The binder, an antibody Fv, covered a mostly helical face of a Sel1 repeat family protein from Alcanivorax profundi, where exposed aromatic rings lay among acidic side chains. All the structures and changes in binding that follow were computed, and none was measured.

The target's sequence: MAGAADYKKHFIVANKVAKAEGEPWIDEYRTNTKDFERGKDPSAAIAEFNYLAFDGSVASSIRLCAIYAYGVESEVNPIAGLFWCGKAYEAGYKAAESIRRELFLKHWPEYEG

The starting antibody: VH: QVQLQESGPGLVAPSQSLSITCTVSGFSLTKSSVNWVRQPPGKGLEWLGMIYVAGFIAYNSALKSRLSISKDNSKSQVFLKMNSLHTDDTARYYCARLKQFRMDYWGQGTTLTVSS VL: DIVLTQSPASLSASVGETVTITCRASGNAKKRLAWYQQKQGKSPQLLVYYTNYLADGVPSRFSGSGSGTQYSLKINSLQPEDFGSYYCQHVGLYPNTFGGGTKLEIK

Structure prediction before any mutation:
Amino acid sequence: MAGAADYKKHFIVANKVAKAEGEPWIDEYRTNTKDFERGKDPSAAIAEFNYLAFDGSVASSIRLCAIYAYGVESEVNPIAGLFWCGKAYEAGYKAAESIRRELFLKHWPEYEG
Amino acid sequence: QVQLQESGPGLVAPSQSLSITCTVSGFSLTKSSVNWVRQPPGKGLEWLGMIYVAGFIAYNSALKSRLSISKDNSKSQVFLKMNSLHTDDTARYYCARLKQFRMDYWGQGTTLTVSS
Amino acid sequence: DIVLTQSPASLSASVGETVTITCRASGNAKKRLAWYQQKQGKSPQLLVYYTNYLADGVPSRFSGSGSGTQYSLKINSLQPEDFGSYYCQHVGLYPNTFGGGTKLEIK
């Protein structure tokens, strides 16, 4: 229960950031969110979040950080999770750093670097 | 104010390599993507590739084996390299900013002539 | 990859007329379509992005529309400065493909 709810706080922050980023990204962001939450194929919505994040959307990078780190409608993807959580942290989302550290330690416990 | 400016060699022999630099000002390469586009004389626009804000690179699939794009965020420069030049590569080469689905700022372009 | 078929390839019109240029995509372009004007010897200038948003400084006589695979640029009440070449572009993840162009000439 607590683990399942933790990723949703990141989505709330992403929604606030998306509003600040504005049009036209907000139009696609809202469509992607709706498709992700109620779509038959959430992987298509995740692909669209990747597109916006590659284009520079911080809101989309926060979504992907949580999606890949916690496996929300996707398998956990540690490499993509580390990458997008890093991008979200660089953009000012401080919570992404602890997500990134936990993800790294879980999947590479023997690695020092 | 946003500006992009291309600089390149002008004239190159076939089979040699091209290097063009796009120098940007008025925006950060950490906030906007840059695309490369060329236009042969009297012809239309051809997209060559881009480097995303996140650092990923995409290429025109027909030219991918000959292209390399990179950037230096601290110098505000984006680089286009093209190997194995043909006379068909003669064109005006542009860099353009992409942000939020718009390529709103373009450089003046630099002409490359590939001639033996 | 999305391929754009732009039509017509050339168009003659008089000042004051209204013209429409079309751009057909080989698949759903999801409204990620832009329009450019290019005067001879100059860089392309953005007119419209994401189907129907006007770029800064573009006169309201320009408008874009479309969805799915069919997109249009409309120029109302042509002015002398509107003659030149026009290009559509799909601004997708990649490739960011251009249409073949439309040359708009004075009649």

Numbering ran sequentially along each chain, and I will label antibody residues heavy or light. Heavy CDR-H2 lay against the target's Phe54, and CDR-H3 against its Pro24, Trp25 and Tyr51. The light chain also met Tyr51 and offered positive charges to the target's Glu28 and Glu48. Each mutant was made from the incumbent, the best design so far, and compared with it.

## Mutant 1: heavy 100

Heavy Gln100Lys, in CDR-H3, left predicted affinity about the same. Like glutamine, lysine hydrogen-bonded to the backbone of the target's Glu21, lay against Pro24 and Trp25, and reached Asp55 through its own backbone. Neighboring heavy Lys99 gained contact with Trp25. Both side chains are long with a polar tip, and the added charge found no salt bridge. The starting design remained the incumbent.

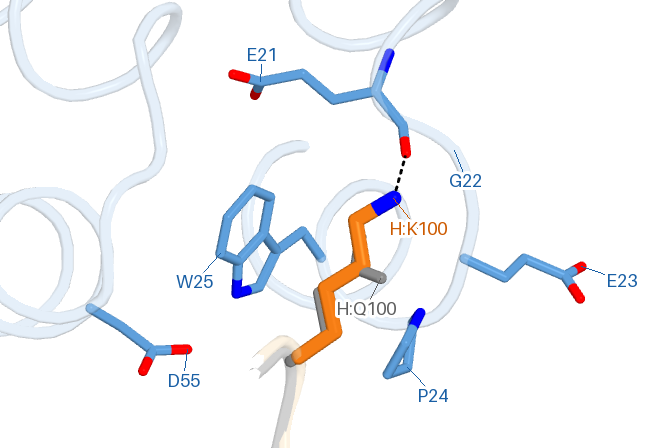
Heavy Gln100Lys near the target's Glu21, Pro24, Trp25 and Asp55, with the old side chain gray, the new one orange and target residues blue. In every panel, a dashed line is a polar contact in that particular model; some don't hold up in repeat predictions, and the text doesn't count them.

## Mutant 2: heavy 33, light 53

With heavy Ser33Gly and light Tyr53Ile, the antibody was much less likely to bind, by the model, and could not be placed reliably. The serine, in CDR-H1, had only grazed the target's Asp55. The tyrosine, in CDR-L2, had hydrogen-bonded to Glu23 and Asp27, which an isoleucine side chain cannot do. Either loss may have mattered, and both mutations were dropped.

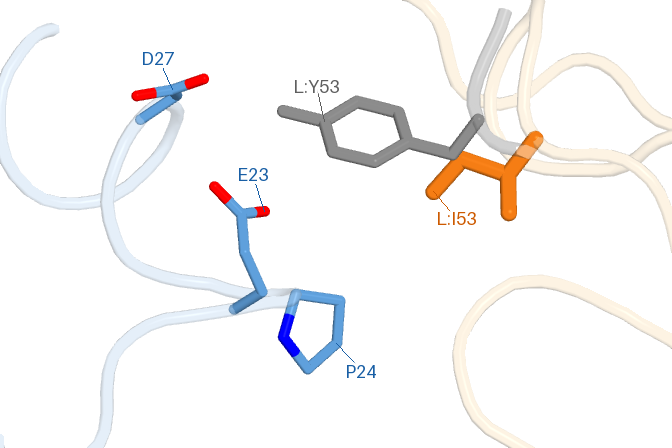
Light Tyr53Ile beside the target's Glu23, Pro24 and Asp27.

## Mutant 3: heavy 98

Heavy Leu98Asn, in CDR-H3, increased predicted affinity greatly. Leucine had sat at the edge of the target's Asp55 with nothing to offer a carboxylate, whereas asparagine hydrogen-bonded to it. Heavy Tyr52 also settled against Asp55 and heavy Gln100 bonded to the backbone of Trp25, although light Tyr53 lost its bond to Glu23. Giving the aspartate a polar partner probably explained the gain. This became the incumbent.

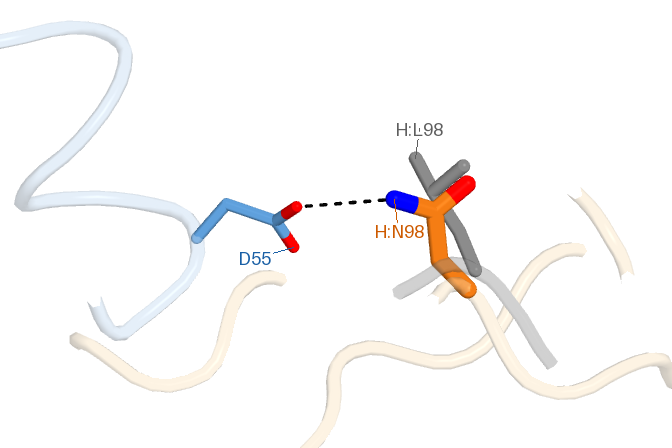
Heavy Leu98Asn beside the target's Asp55.

## Mutant 4: heavy 53 and 54

Heavy Val53Tyr and Ala54Tyr, in CDR-H2, brought a large decrease in predicted affinity. In the incumbent, both small residues made backbone-to-backbone hydrogen bonds with the target's Phe54. The tyrosines still touched the target, and the first bonded to the backbone of its Ala53, but the bonds to Phe54 vanished. Heavy Ser33 and Tyr52 lost their contacts with Asp55 as well. The rings seemed too bulky for so close an approach, and were discarded.

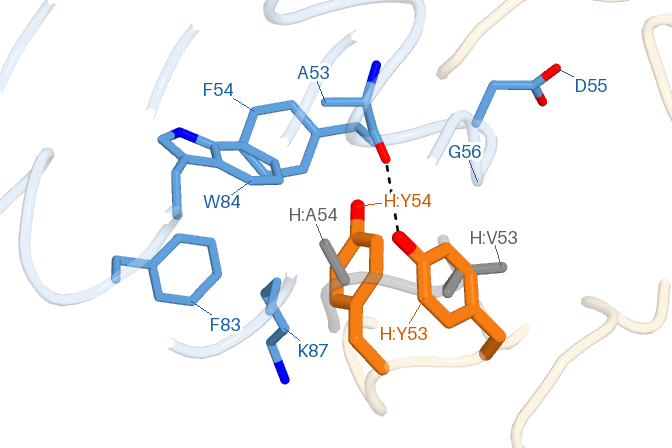
Heavy Val53Tyr and Ala54Tyr around the target's Ala53, Phe54, Asp55 and Gly56.

## Mutant 5: heavy 52 and 54

Predicted affinity fell sharply with heavy Tyr52Asn and Ala54Ile. Tyrosine had rested against the target's Phe54 and Asp55, while asparagine hardly reached Phe54. Isoleucine extended to Phe83 and Lys87, but the loop's backbone bonds to Phe54 disappeared, as did heavy Ser33's bond to Asp55. The wider reach apparently did not make up for a poorly seated loop. The incumbent stayed.

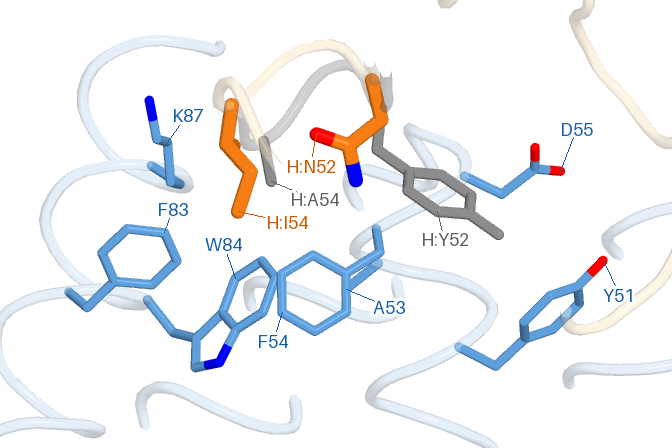
Heavy Tyr52Asn and Ala54Ile near the target's Phe54, Asp55, Phe83 and Lys87.

## Mutant 6: light 91 and 93

Light Val91Gln and Leu93Ile, in CDR-L3, increased predicted affinity. Valine's backbone bond to the target's Tyr51 gave way to a faint contact, and isoleucine kept leucine's contact with Tyr51 but not with Phe54. The contacts did not explain the gain, and neither mutation could be credited alone. Both went into the new incumbent.

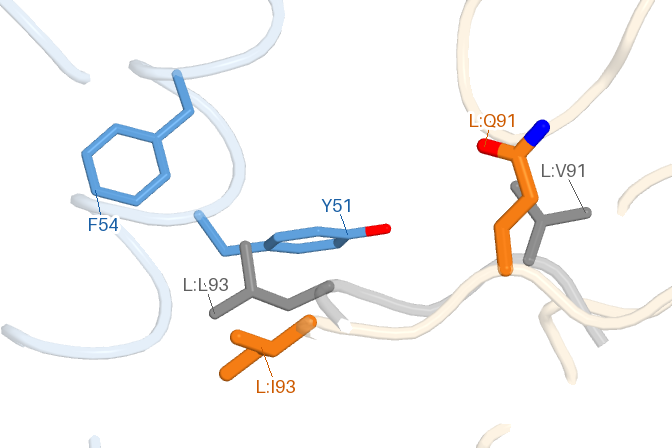
Light Val91Gln and Leu93Ile beside the target's Tyr51 and Phe54.

## Mutant 7: light 50 and 94

Light Tyr50Ser and Tyr94Ser made binding far less likely, by the model. Tyr50, in CDR-L2, had covered the target's Pro24 and hydrogen-bonded to Glu28; serine kept only the Pro24 contact. Position 94, in CDR-L3, lost a marginal touch on Phe54, and heavy Gln100 lost its bond to Trp25. Serine retained a hydroxyl but presumably lacked the reach to deliver it to Glu28. Neither mutation was kept.

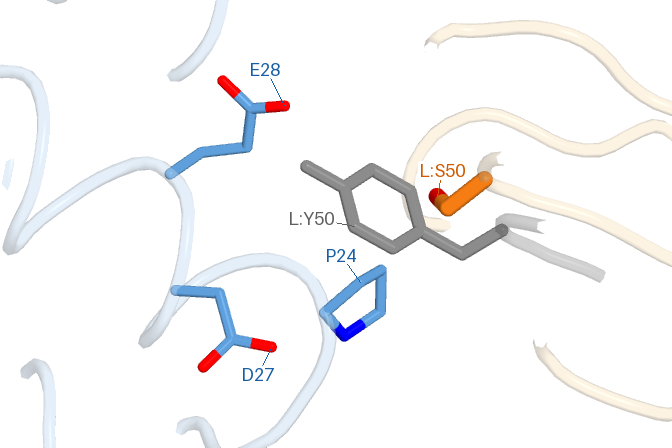
Light Tyr50Ser near the target's Pro24, Asp27 and Glu28.

## Mutant 8: heavy 100

Heavy Gln100Lys, now on the updated incumbent, left predicted affinity essentially unchanged. Lysine preserved the bond to the backbone of the target's Glu21 and the contacts with Pro24 and Trp25, but not glutamine's bond to the Trp25 backbone. That bond appeared dispensable. The incumbent kept its glutamine.

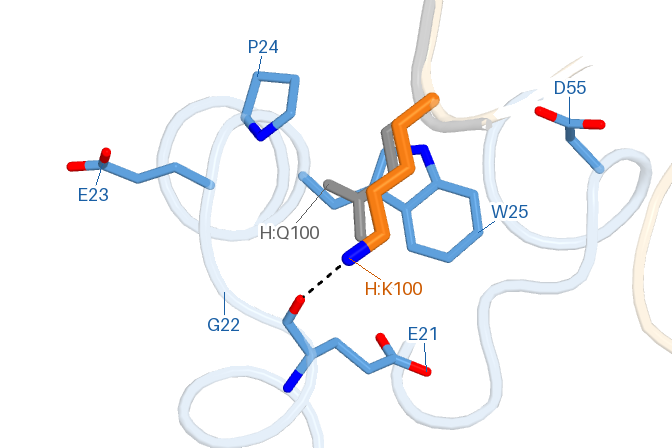
Heavy Gln100Lys beside the target's Glu21, Pro24 and Trp25.

## Mutant 9: heavy 54 and 101, light 30 and 32

Combining heavy Ala54Glu and Phe101Asn with light Lys30Ser and Arg32Thr decreased predicted affinity steeply, and gave no dependable structure of the complex. Phe101 had nestled among the target's Pro24, Trp25, Glu28, Tyr51 and Leu52. In CDR-L1, Lys30 had formed a salt bridge with Glu48, and Arg32 with both Glu28 and Glu48. Removing that ring and those charges, while adding an acid near an acidic surface, offered several possible causes. The mutant was set aside.

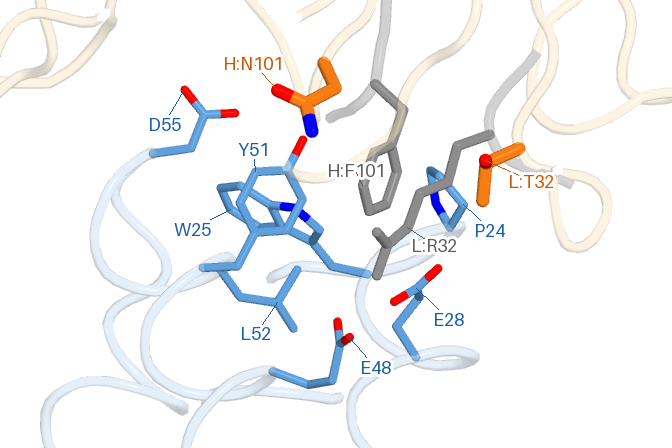
Heavy Phe101Asn and light Arg32Thr, with the mutant laid onto the earlier design's pose, near the target's Trp25, Glu28, Glu48 and Tyr51.

## Mutant 10: light 32 and 93

By the model, light Arg32His with Ile93Lys was much less likely to bind, and its placement was uncertain. Histidine, shorter and mostly neutral, was probably a poor substitute for an arginine spanning the target's Glu28 and Glu48. Lysine also put a charge where isoleucine had met the ring of Tyr51. The effects could not be separated, and the incumbent stood.

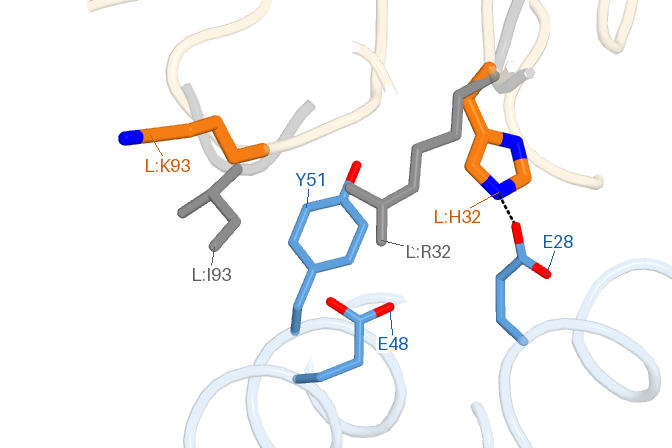
Light Arg32His and Ile93Lys near the target's Glu28, Glu48 and Tyr51.

## Mutant 11: heavy 54, 100 and 101, light 92

Heavy Ala54Phe, Gln100His and Phe101Val, together with light Gly92Ser, lowered predicted affinity substantially. The new phenylalanine reached the target's Phe83, Trp84 and Lys87, but CDR-H2 lost its backbone bonds to the target's Phe54. Histidine bonded to Glu28 and Asp55 in place of the Glu21 and Trp25 backbone. Valine only skimmed the site Phe101 had filled, and serine lost glycine's backbone bond to Tyr51. The new contacts seemed a poor trade for the old, and none of these mutations was retained.

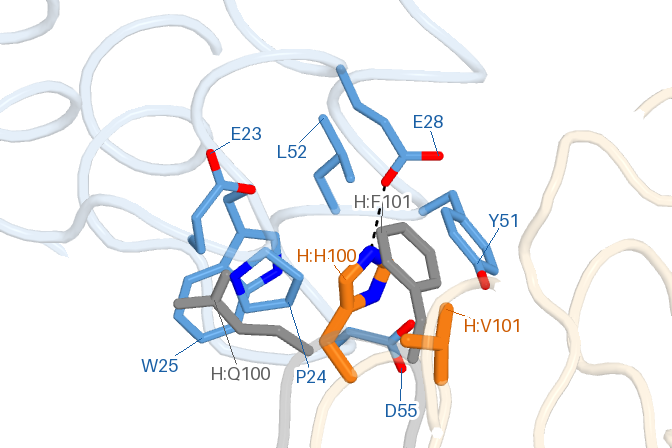
Heavy Gln100His and Phe101Val among the target's Pro24, Trp25, Glu28, Tyr51 and Asp55.

## Mutant 12: heavy 101

Heavy Phe101Ile alone caused a large decrease in predicted affinity. Isoleucine still met the target's Pro24 and Trp25 and added a backbone bond to Asp55, but no longer reached Glu28, Tyr51 or Leu52. Heavy Ser33 and Val53 lost their hydrogen bonds too. Being hydrophobic was apparently not enough, and the site seemed to need the length and flat face of a ring. Phenylalanine stayed.

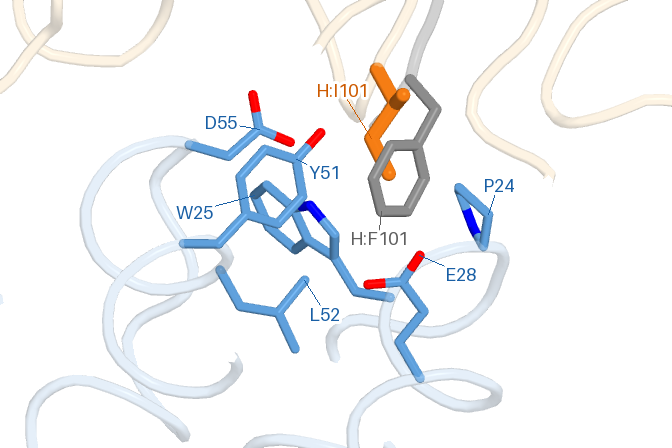
Heavy Phe101Ile among the target's Pro24, Trp25, Glu28, Tyr51 and Leu52.

## Mutant 13: heavy 102

Heavy Arg102Phe, in CDR-H3, was far less likely to bind, by the model, which found no convincing arrangement for it. The arginine had merely brushed the target's Pro24, so direct contacts did not account for this. It may have supported the loop's shape or supplied useful charge near an acidic face. It was kept.

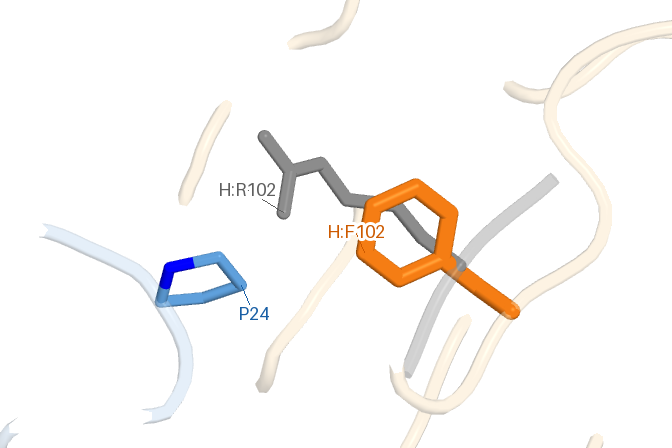
Heavy Arg102Phe near the target's Pro24.

## Mutant 14: heavy 53 and 56, light 30 and 50

Predicted affinity dropped heavily with heavy Val53Tyr and Phe56Ile plus light Lys30Arg and Tyr50Thr, and no trustworthy complex emerged. The mutant enlarged the valine beside the target's Asp55 and Gly56, removed a ring from against Phe54 and Phe83, and removed the tyrosine bonded to Glu28. Arginine at least preserved the charge facing Glu48. Heavy 53 and light 50 had figured in earlier decreases, though never alone. The incumbent was unchanged.

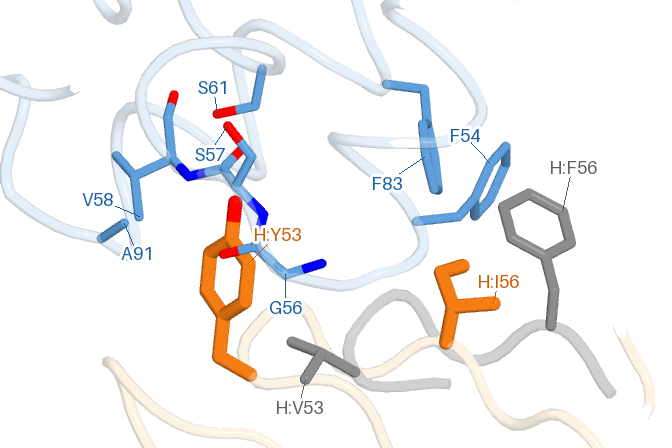
Heavy Val53Tyr and Phe56Ile near the target's Phe54, Gly56 and Phe83.

## Mutant 15: heavy 100, light 92, 93 and 95

Heavy Gln100Lys with light Gly92Leu, Ile93Met and Pro95Gln increased predicted affinity. Lysine made the contacts it had made in mutant 8. Leucine gave up glycine's backbone bond to the target's Tyr51, but methionine formed one, and its flexible side chain lay against both Tyr51 and Ala47. Position 95 had no lasting target contact before or after, while light Tyr53 gained contact with Pro24. Since lysine alone had twice been neutral, the CDR-L3 changes were the likelier source, though none was isolated. All four entered the new incumbent.

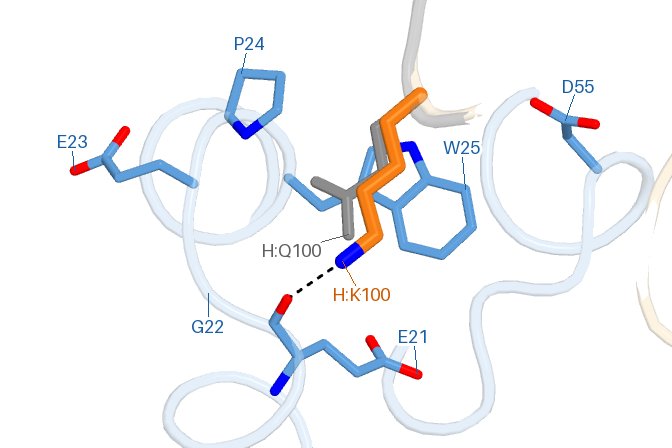
Heavy Gln100Lys next to the target's Glu21, Pro24 and Trp25.

## Mutant 16: heavy 52 and 101

Heavy Tyr52Ser and Phe101Trp decreased predicted affinity by a wide margin. Tryptophan kept phenylalanine's contacts and added a hydrogen bond to the target's Tyr51. Serine, however, scarcely met Phe54 and lost Asp55, and heavy Ser33's bond to Asp55 went too. Shrinking Tyr52 was a plausible cause, as in mutant 5, but tryptophan was never tried alone. Neither mutation was adopted.

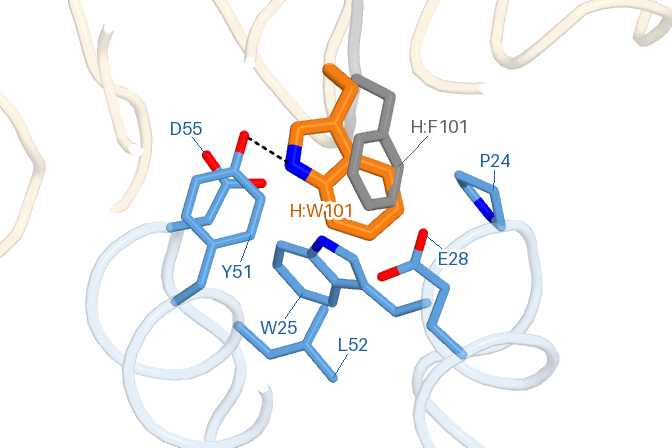
Heavy Phe101Trp among the target's Pro24, Trp25, Glu28, Tyr51 and Leu52.

The best design overall was mutant 15, carrying heavy Leu98Asn and Gln100Lys and light Val91Gln, Gly92Leu, Leu93Met and Pro95Gln. Its interface was modelled with confidence, and its predicted affinity was far above that of the start.

Its sequence: VH: QVQLQESGPGLVAPSQSLSITCTVSGFSLTKSSVNWVRQPPGKGLEWLGMIYVAGFIAYNSALKSRLSISKDNSKSQVFLKMNSLHTDDTARYYCARNKKFRMDYWGQGTTLTVSS VL: DIVLTQSPASLSASVGETVTITCRASGNAKKRLAWYQQKQGKSPQLLVYYTNYLADGVPSRFSGSGSGTQYSLKINSLQPEDFGSYYCQHQLMYQNTFGGGTKLEIK

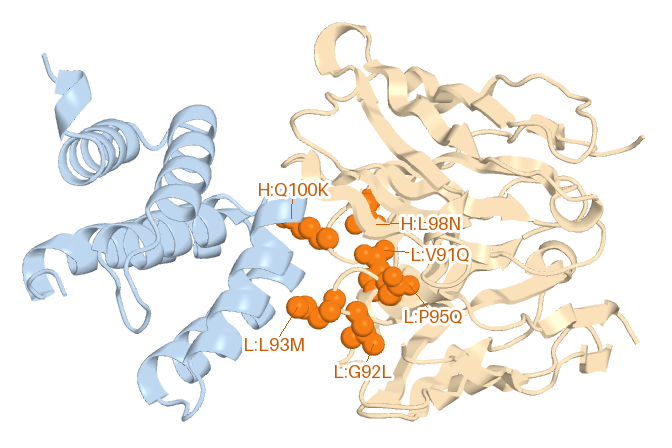
The whole final complex, with the target pale blue, the binder pale orange and side chains that differ from the start as orange spheres.

So what did this target want? In single mutants, the predictions favored asparagine at heavy 98 as a hydrogen-bond partner for the target's Asp55, phenylalanine over isoleucine at heavy 101 among Pro24, Trp25 and Leu52, and arginine over phenylalanine at heavy 102. Heavy 100 accepted glutamine or lysine.

Less directly, through combined mutations, they favored a tyrosine at heavy 52 against the target's Phe54, with small residues at heavy 53 and 54 that let the backbones pair. They also favored positive charges at light 30 and 32 facing Glu48 and Glu28, tyrosines at light 50 and 53 bonding to Glu28 and Glu23, and a hydrophobic residue at light 93 against Tyr51. The changes to avoid, by the model, were crowding the tip of CDR-H2, shrinking the interface aromatics, and removing positive charge from this acidic interface.